# Side-chain edits at the interface of a minibinder and a DUF3793 protein

A loop phenylalanine stood out in the binding site of the target, a DUF3793 domain-containing protein from Desulfosporosinus, because two separate loops of the starting 86-residue minibinder converged on it.

Target sequence: MPEQLYLNDIEHLEELVAWAMNAASQDKKLFLIESLAPLVLGKKPSVLLNVFFENPEEWETFKKLLFQHNALQIRVIRKLNGRLQVMFYHRHLLDSVLRQDPILAFLKALSYPETYSLDNYLCFLQQKIISLEFPDEIGVFLGYPLKDVLGFMGLLPLPYIRTQGWRIYGDEKLSNEIYESCRQARNTMKIIAQKIVLWPPK

Starting binder: SEAIEAAIDALSDEDLDILRRRLFSGRSGAGFFGPEPSSGSDALRRELYGFEDDDDDEDNPAREEMRRSISARHLREFLRVLVAAQ

Predicted starting complex, target first:
Amino acid sequence: MPEQLYLNDIEHLEELVAWAMNAASQDKKLFLIESLAPLVLGKKPSVLLNVFFENPEEWETFKKLLFQHNALQIRVIRKLNGRLQVMFYHRHLLDSVLRQDPILAFLKALSYPETYSLDNYLCFLQQKIISLEFPDEIGVFLGYPLKDVLGFMGLLPLPYIRTQGWRIYGDEKLSNEIYESCRQARNTMKIIAQKIVLWPPK
Amino acid sequence: SEAIEAAIDALSDEDLDILRRRLFSGRSGAGFFGPEPSSGSDALRRELYGFEDDDDDEDNPAREEMRRSISARHLREFLRVLVAAQ
């Protein structure tokens, strides 16, 4: 990833954290930003969250801040128990993940459309979530290793190793790298929050 | 290899139906993310992650319809790509 985009990503995360620290229900908003930090810093292609804002204007403000990054988008999946289930995603990263031959063949075997487009595949996933609740393949959309999803489904004879954010199977190297990358992103968000407490902006 | 590809091509409709059933097993995708959290901070985590279980899913007609719609061509392509990735 270009160095310029990474620097802009940190600045974007700083703005989100600053907003959360000045908002009502600070704990909920900081946890929301922590959950989104791997996405904002380009470490995950998507994140699926249930969100609730007591004040609808805060939701609109949050969306404005989030969309300052041109590649970040949302898809509202459904409204459930008074909350919005929302997929937050990086358009280019998610597109590149889904276009990988093993992932694309896997999704087509699960009846995804013959002609790939990101919007068509997200629409199909959305319909499965609404109809089936938790489709087995959702882990690949969220950026987890295909081997771990296939191991979980019993489609590869890989030994279960441990659960660390998700169920890890077989060779641990890729899974450990992804876990550490996401952990570092969330830690960056926490460091930013600590700096704001110590050195409040004027 | 050529022998593995020939074996994939030789799979019967019954063999492919076994694979269809495994692709749509009774497992919940939520199980992929491990057990539910058990503390007060866990309640906030549940609120944000959105993996709520709404009861019955084993006899869902939509799941059965999707399973039946999986083409033999796509299953064979998936198996070929899976073997090549090993």

That residue, target F134, lay between helical surfaces that met binder helices 3 and 5. Each trial edited the best design so far, termed the baseline. All structures and changes in binding were computational predictions, and none was confirmed by measurement.

## Helices 4 and 5 and the binder loops

Trial 1 made F78V, and of the two designs, the baseline was the better predicted binder. Binder F78, in helix 5, had rested against target A105, F106, A109, L150 and L155. The variant could not be placed reliably, but valine was probably too short to span this hydrophobic patch.

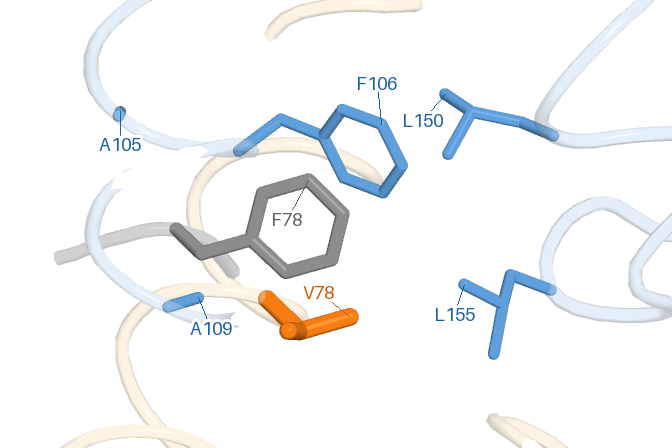
F78V beside target A105, F106, A109, L150 and L155, with the old side chain gray, the new one orange and target residues blue. Here and below, any dashes link polar atoms that lie close in one sampled model; some don't hold up in repeat predictions, and the text doesn't count them.

In trial 2, R63E was predicted to be probably unfavorable for binding. Binder R63, in helix 4, had leaned on target L132. The variant's position was uncertain, although a negative charge near target E133 and D136 could have been repelled.

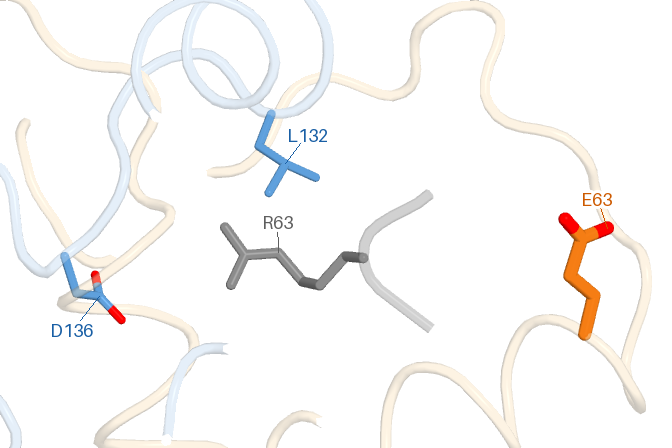
R63E laid onto the earlier design's pose, with target L132 and D136.

Trial 3 combined E52V and M66D, and the modelled interaction was weakened. Binder loop residue E52 had only grazed target L80, E133 and F134, whereas M66 in helix 4 lay against target K128 and L132. Aspartate would suit that leucine poorly, but no dependable complex emerged and neither edit was isolated.

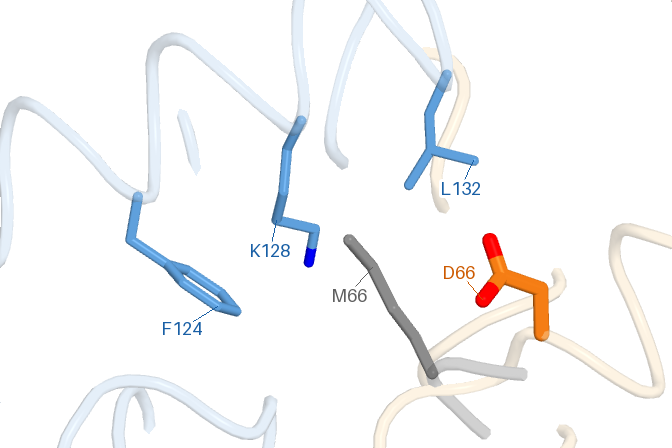
M66D laid onto the earlier design's pose, with target F124, K128 and L132.

Trial 4 paired A30P with L75I, and the baseline was expected to bind better than the variant. Binder A30 had touched target F134, while L75 in helix 5 merely brushed target A109. Proline may have distorted the loop where binder G29 hydrogen-bonded to the F134 backbone, though the variant's arrangement remained unresolved.

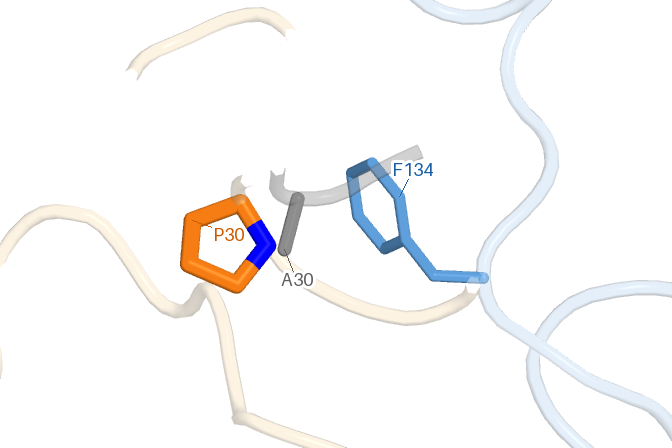
A30P beside target F134.

The edit in trial 5, L82Y, had an unfavorable predicted effect. Binder L82, in helix 5, had contacted target L156. No reliable binding mode was found for the variant, and crowding by the larger, more polar tyrosine was only a possible cause.

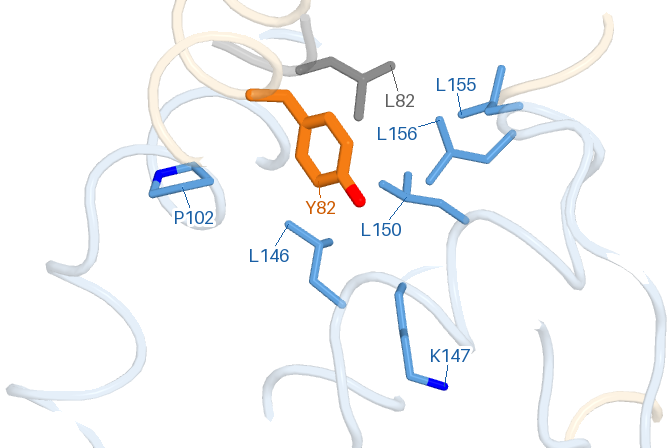
L82Y with target P102, L146, K147, L150, L155 and L156.

In the trial 6 variant, L19H with R63L, the computed interaction was weakened. Binder L19, in helix 2, had made only marginal contact with target L155. Leucine at 63 might have suited target L132, but the variant had no well-defined placement, and the loss could have come from either edit.

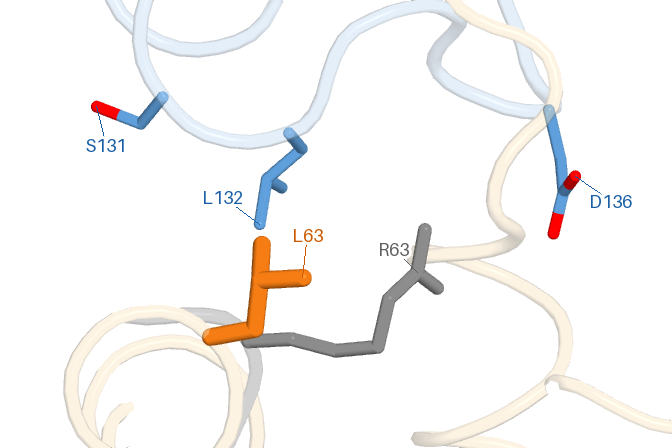
R63L laid onto the earlier design's pose, with target S131, L132 and D136.

Trial 7 introduced R63K and I70Y, and the better predicted binder was the baseline. Lysine retained the charge at 63, while tyrosine added bulk where binder loop residue I70 had met target A109. Crowding was plausible, but the variant's geometry was too uncertain to confirm it. The starting design remained the baseline.

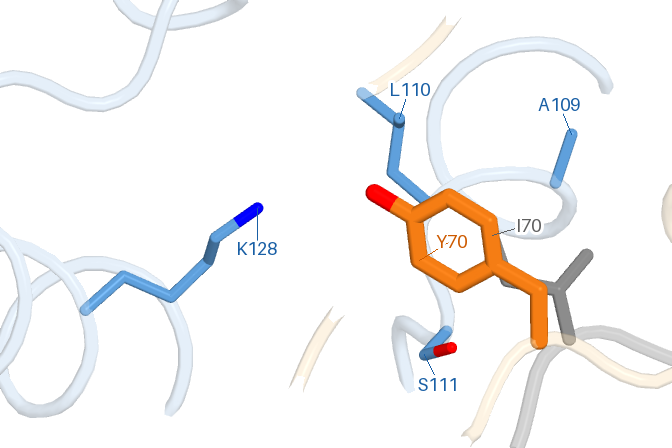
I70Y with target A109, L110, S111 and K128.

## Helix 3, the following loop and the C-terminus

In trial 8, F51W with Q86S was predicted to be favorable for binding. Binder loop residue F51 had contacted target F134. Tryptophan kept that contact, reached target L48, and formed hydrogen bonds through its backbone to target R78 and Q85. The terminal Q86 had skimmed target L156, and serine made no lasting contact. The broader ring was the likelier contributor, and both edits were carried forward.

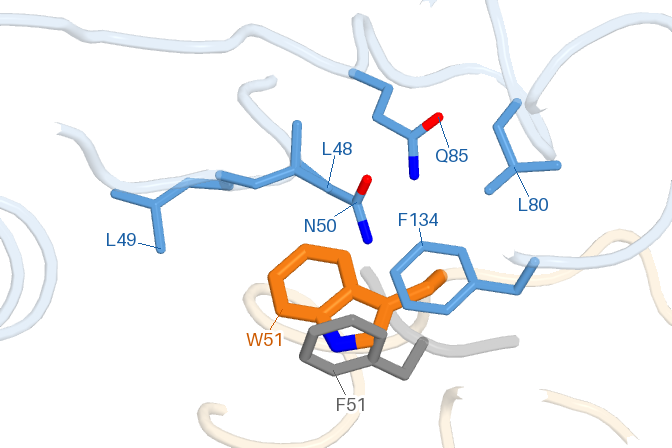
F51W with target L48, L49, N50, L80, Q85 and F134.

Trial 9 combined L48F and A85Y, and the modelled interaction was greatly strengthened. In helix 3, binder F48 retained the leucine's contacts with target F31, L32 and L49 and its backbone hydrogen bond to target N50, and also reached target K28. In helix 5, A85 had made no stable contact, whereas tyrosine lay against target L146, K147 and L156. Both rings appeared to cover additional nonpolar surface, although their contributions were not separated. This variant became the baseline.

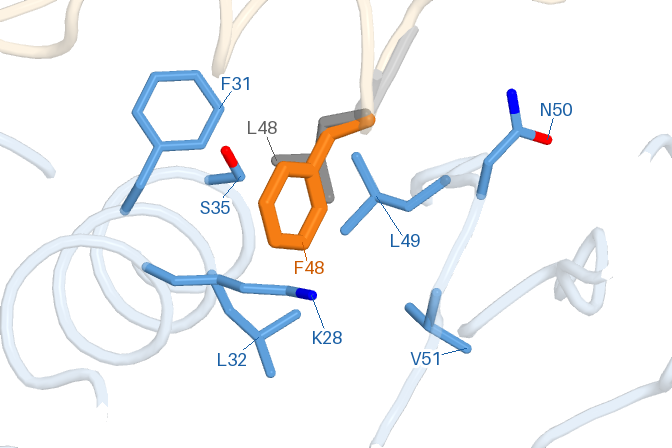
L48F with target K28, F31, L32, S35, L49, N50 and V51.

## The start of helix 5

Trial 10 made H74Y, and of the two designs, the baseline was by far the better predicted binder. Like histidine, tyrosine touched target K108 and hydrogen-bonded to target E114, and it also pressed against E114. Elsewhere, binder R27 lost its salt bridge to target D136. The local contacts did not explain the loss, though the larger ring may have shifted the binder.

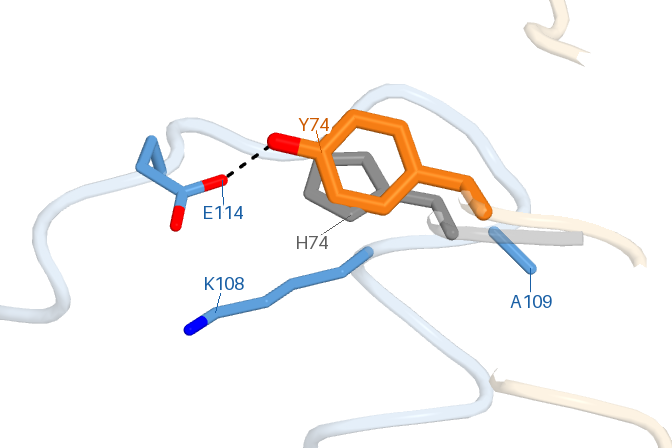
H74Y with target K108, A109 and E114.

In trial 11, H74N had a favorable predicted effect. Asparagine kept the same contact with target K108 and the hydrogen bond to target E114, while binder D53 gained contact with target L80. Together with the tyrosine result, this suggested that a compact hydrogen-bonding group fitted the position best. H74N was retained.

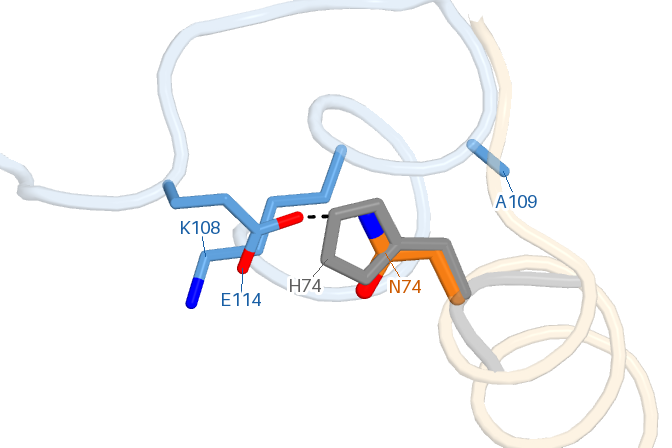
H74N with target K108, A109 and E114.

## The aromatic pocket and hydrophobic patches

In the trial 12 variant, F32L with F78W, the computed interaction was greatly weakened. Binder loop residue F32 had occupied a pocket formed by target G139, Y144, D148, V149, F152 and W166. Leucine reached only F152 and W166, although the backbone hydrogen bond to target R167 survived. Tryptophan at 78 lost target L150 despite its greater size. An underfilled pocket and an ill-fitting ring could each have contributed.

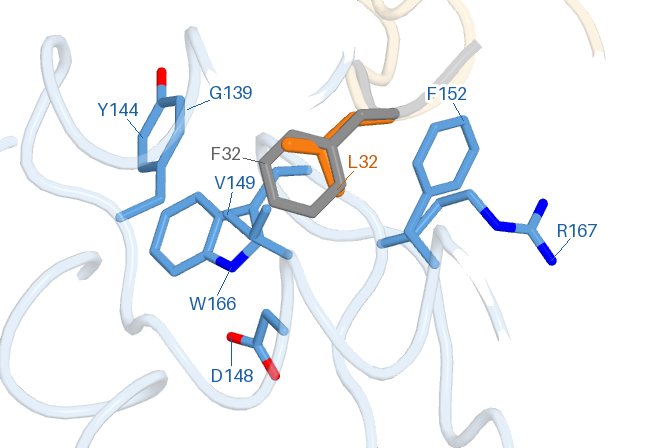
F32L with target G139, Y144, D148, V149, F152, W166 and R167.

Trial 13 paired L44K with Y85W, and the baseline was expected to bind far better than the variant. Binder L44, in helix 3, had rested on target K28 and F31. Lysine held neither contact, perhaps because K28 repelled it. Tryptophan at 85 kept target L146 and K147 but exchanged L150 and L156 for P102. Both positions thus lost nonpolar contacts, and neither edit alone could be held responsible.

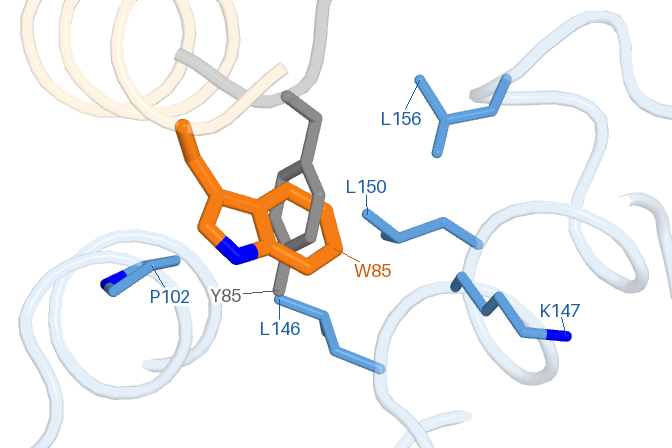
Y85W, with the old binder laid onto the new pose, beside target P102, L146, K147, L150 and L156.

## The loop before helix 5

In trial 14, I70V was predicted to be favorable for binding. Valine touched target A109 and S111 just as isoleucine had, so the contacts did not account for the gain. A preference for a small side chain would also fit the earlier result with tyrosine, though that came with a second edit. The valine variant became the baseline.

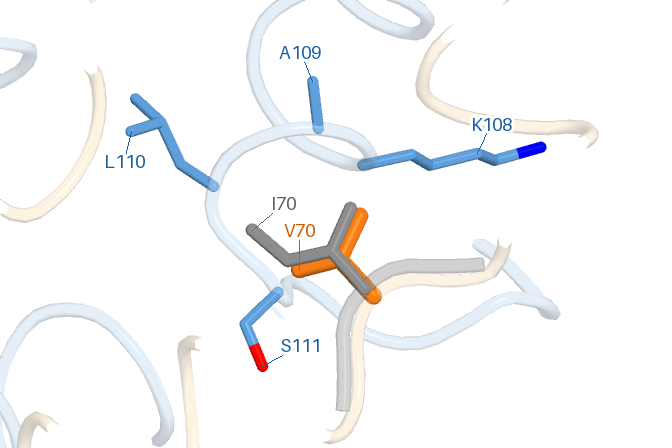
I70V with target K108, A109, L110 and S111.

## Contacts around helices 3 and 4

Trial 15 made E47L, and the modelled interaction was greatly weakened. Binder E47, in helix 3, had formed a salt bridge with target K28, lain against target R83 and hydrogen-bonded through its backbone to target N50. Leucine only grazed target N50 and L80, and binder G34, P37 and S38 also lost contacts. An acidic group between the two basic residues probably helped to hold this region in place.

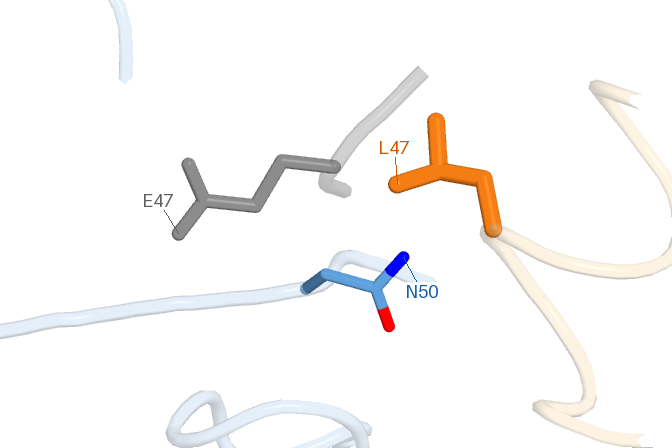
E47L, with the old binder laid onto the new pose, beside target N50.

Trial 16 introduced W51A, and the better predicted binder of the two was the baseline. Alanine lost the contacts with target L48 and F134 and the backbone hydrogen bond to target R78. Binder Y49 gained contact with F134 but apparently did not compensate. This single edit supported a role for the large ring at 51.

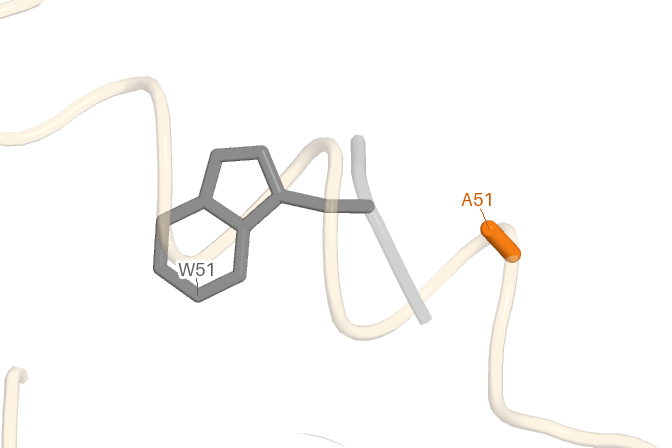
W51A, with the old binder laid onto the new pose and no target residue close enough to be drawn.

In trial 17, S69N was about neutral for predicted binding. Binder S69, in helix 4, had hydrogen-bonded to target S111, which asparagine scarcely reached, while binder Y49 gained contact with target S35. The hydrogen bond seemed to contribute little or to be easily offset. The baseline kept its serine.

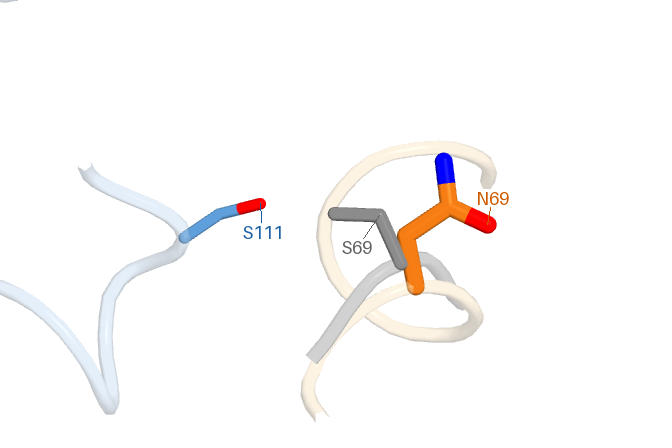
S69N beside target S111.

In the trial 18 variant, F48L with W51F, the computed interaction was weakened. Both edits restored starting residues. Binder L48 no longer reached target K28, and F51 kept target F134 but lost target L48 and the backbone hydrogen bond to target R78. The result was consistent with larger rings covering this surface better, without separating the two positions, and the edits were discarded.

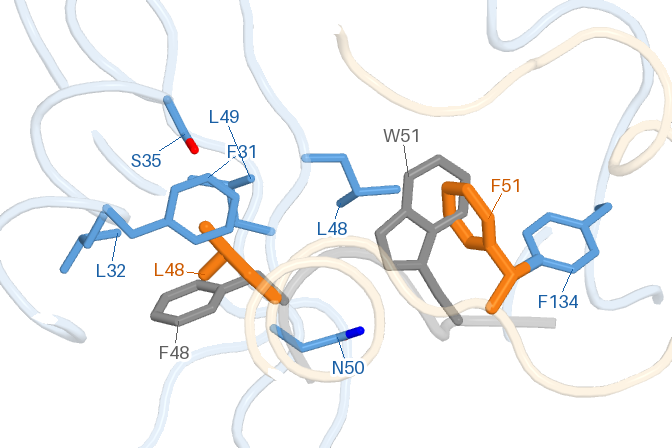
F48L and W51F with target F31, L32, S35, L48, L49, N50 and F134.

## The whole interface

The best design overall came from trial 14 and carried L48F, F51W, I70V, H74N, A85Y and Q86S. It was predicted to bind far better than the starting design, with a confidently modelled interface.

Final binder: SEAIEAAIDALSDEDLDILRRRLFSGRSGAGFFGPEPSSGSDALRREFYGWEDDDDDEDNPAREEMRRSVSARNLREFLRVLVAYS

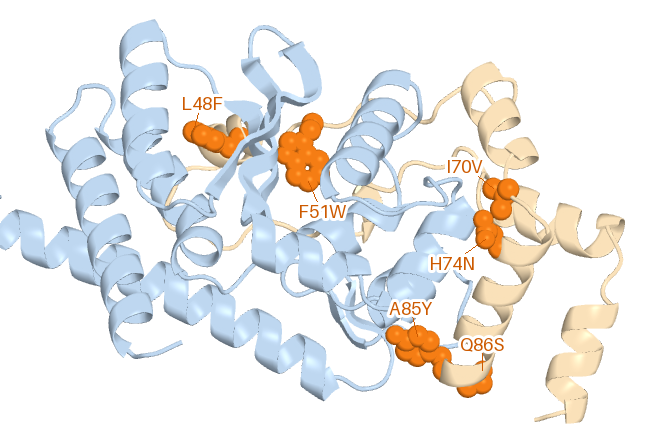
The final complex, with the target pale blue, the binder pale orange and side chains that differ from the start shown as orange spheres.

The predictions favored aromatic side chains matched in size to each hydrophobic patch. The clearest cases were binder W51 against target L48 and F134, and binder F78 against target A105, F106, A109, L150 and L155. Paired edits also supported binder F32 in the pocket beside target F152 and W166, F48 beside target F31, and Y85 on target L146, K147, L150 and L156.

Between these rings, the predictions favored an acid at binder position 47 facing target K28 and R83, a compact polar residue at 74 facing target E114, and valine at 70. Leucine was preferred to tyrosine at 82, and probably arginine to glutamate at 63, where arginine formed a salt bridge with target E133 in the final model. Position 69 tolerated serine or asparagine.

The predictions argued against shrinking the rings at binder positions 51 and 78, removing the acid at 47, and placing tyrosine at 74 or 82. With less certainty, they also disfavored leucine at 32, tyrosine at 70, tryptophan at 78 or 85, proline at 30, and charges in place of the nonpolar residues at 44 and 66.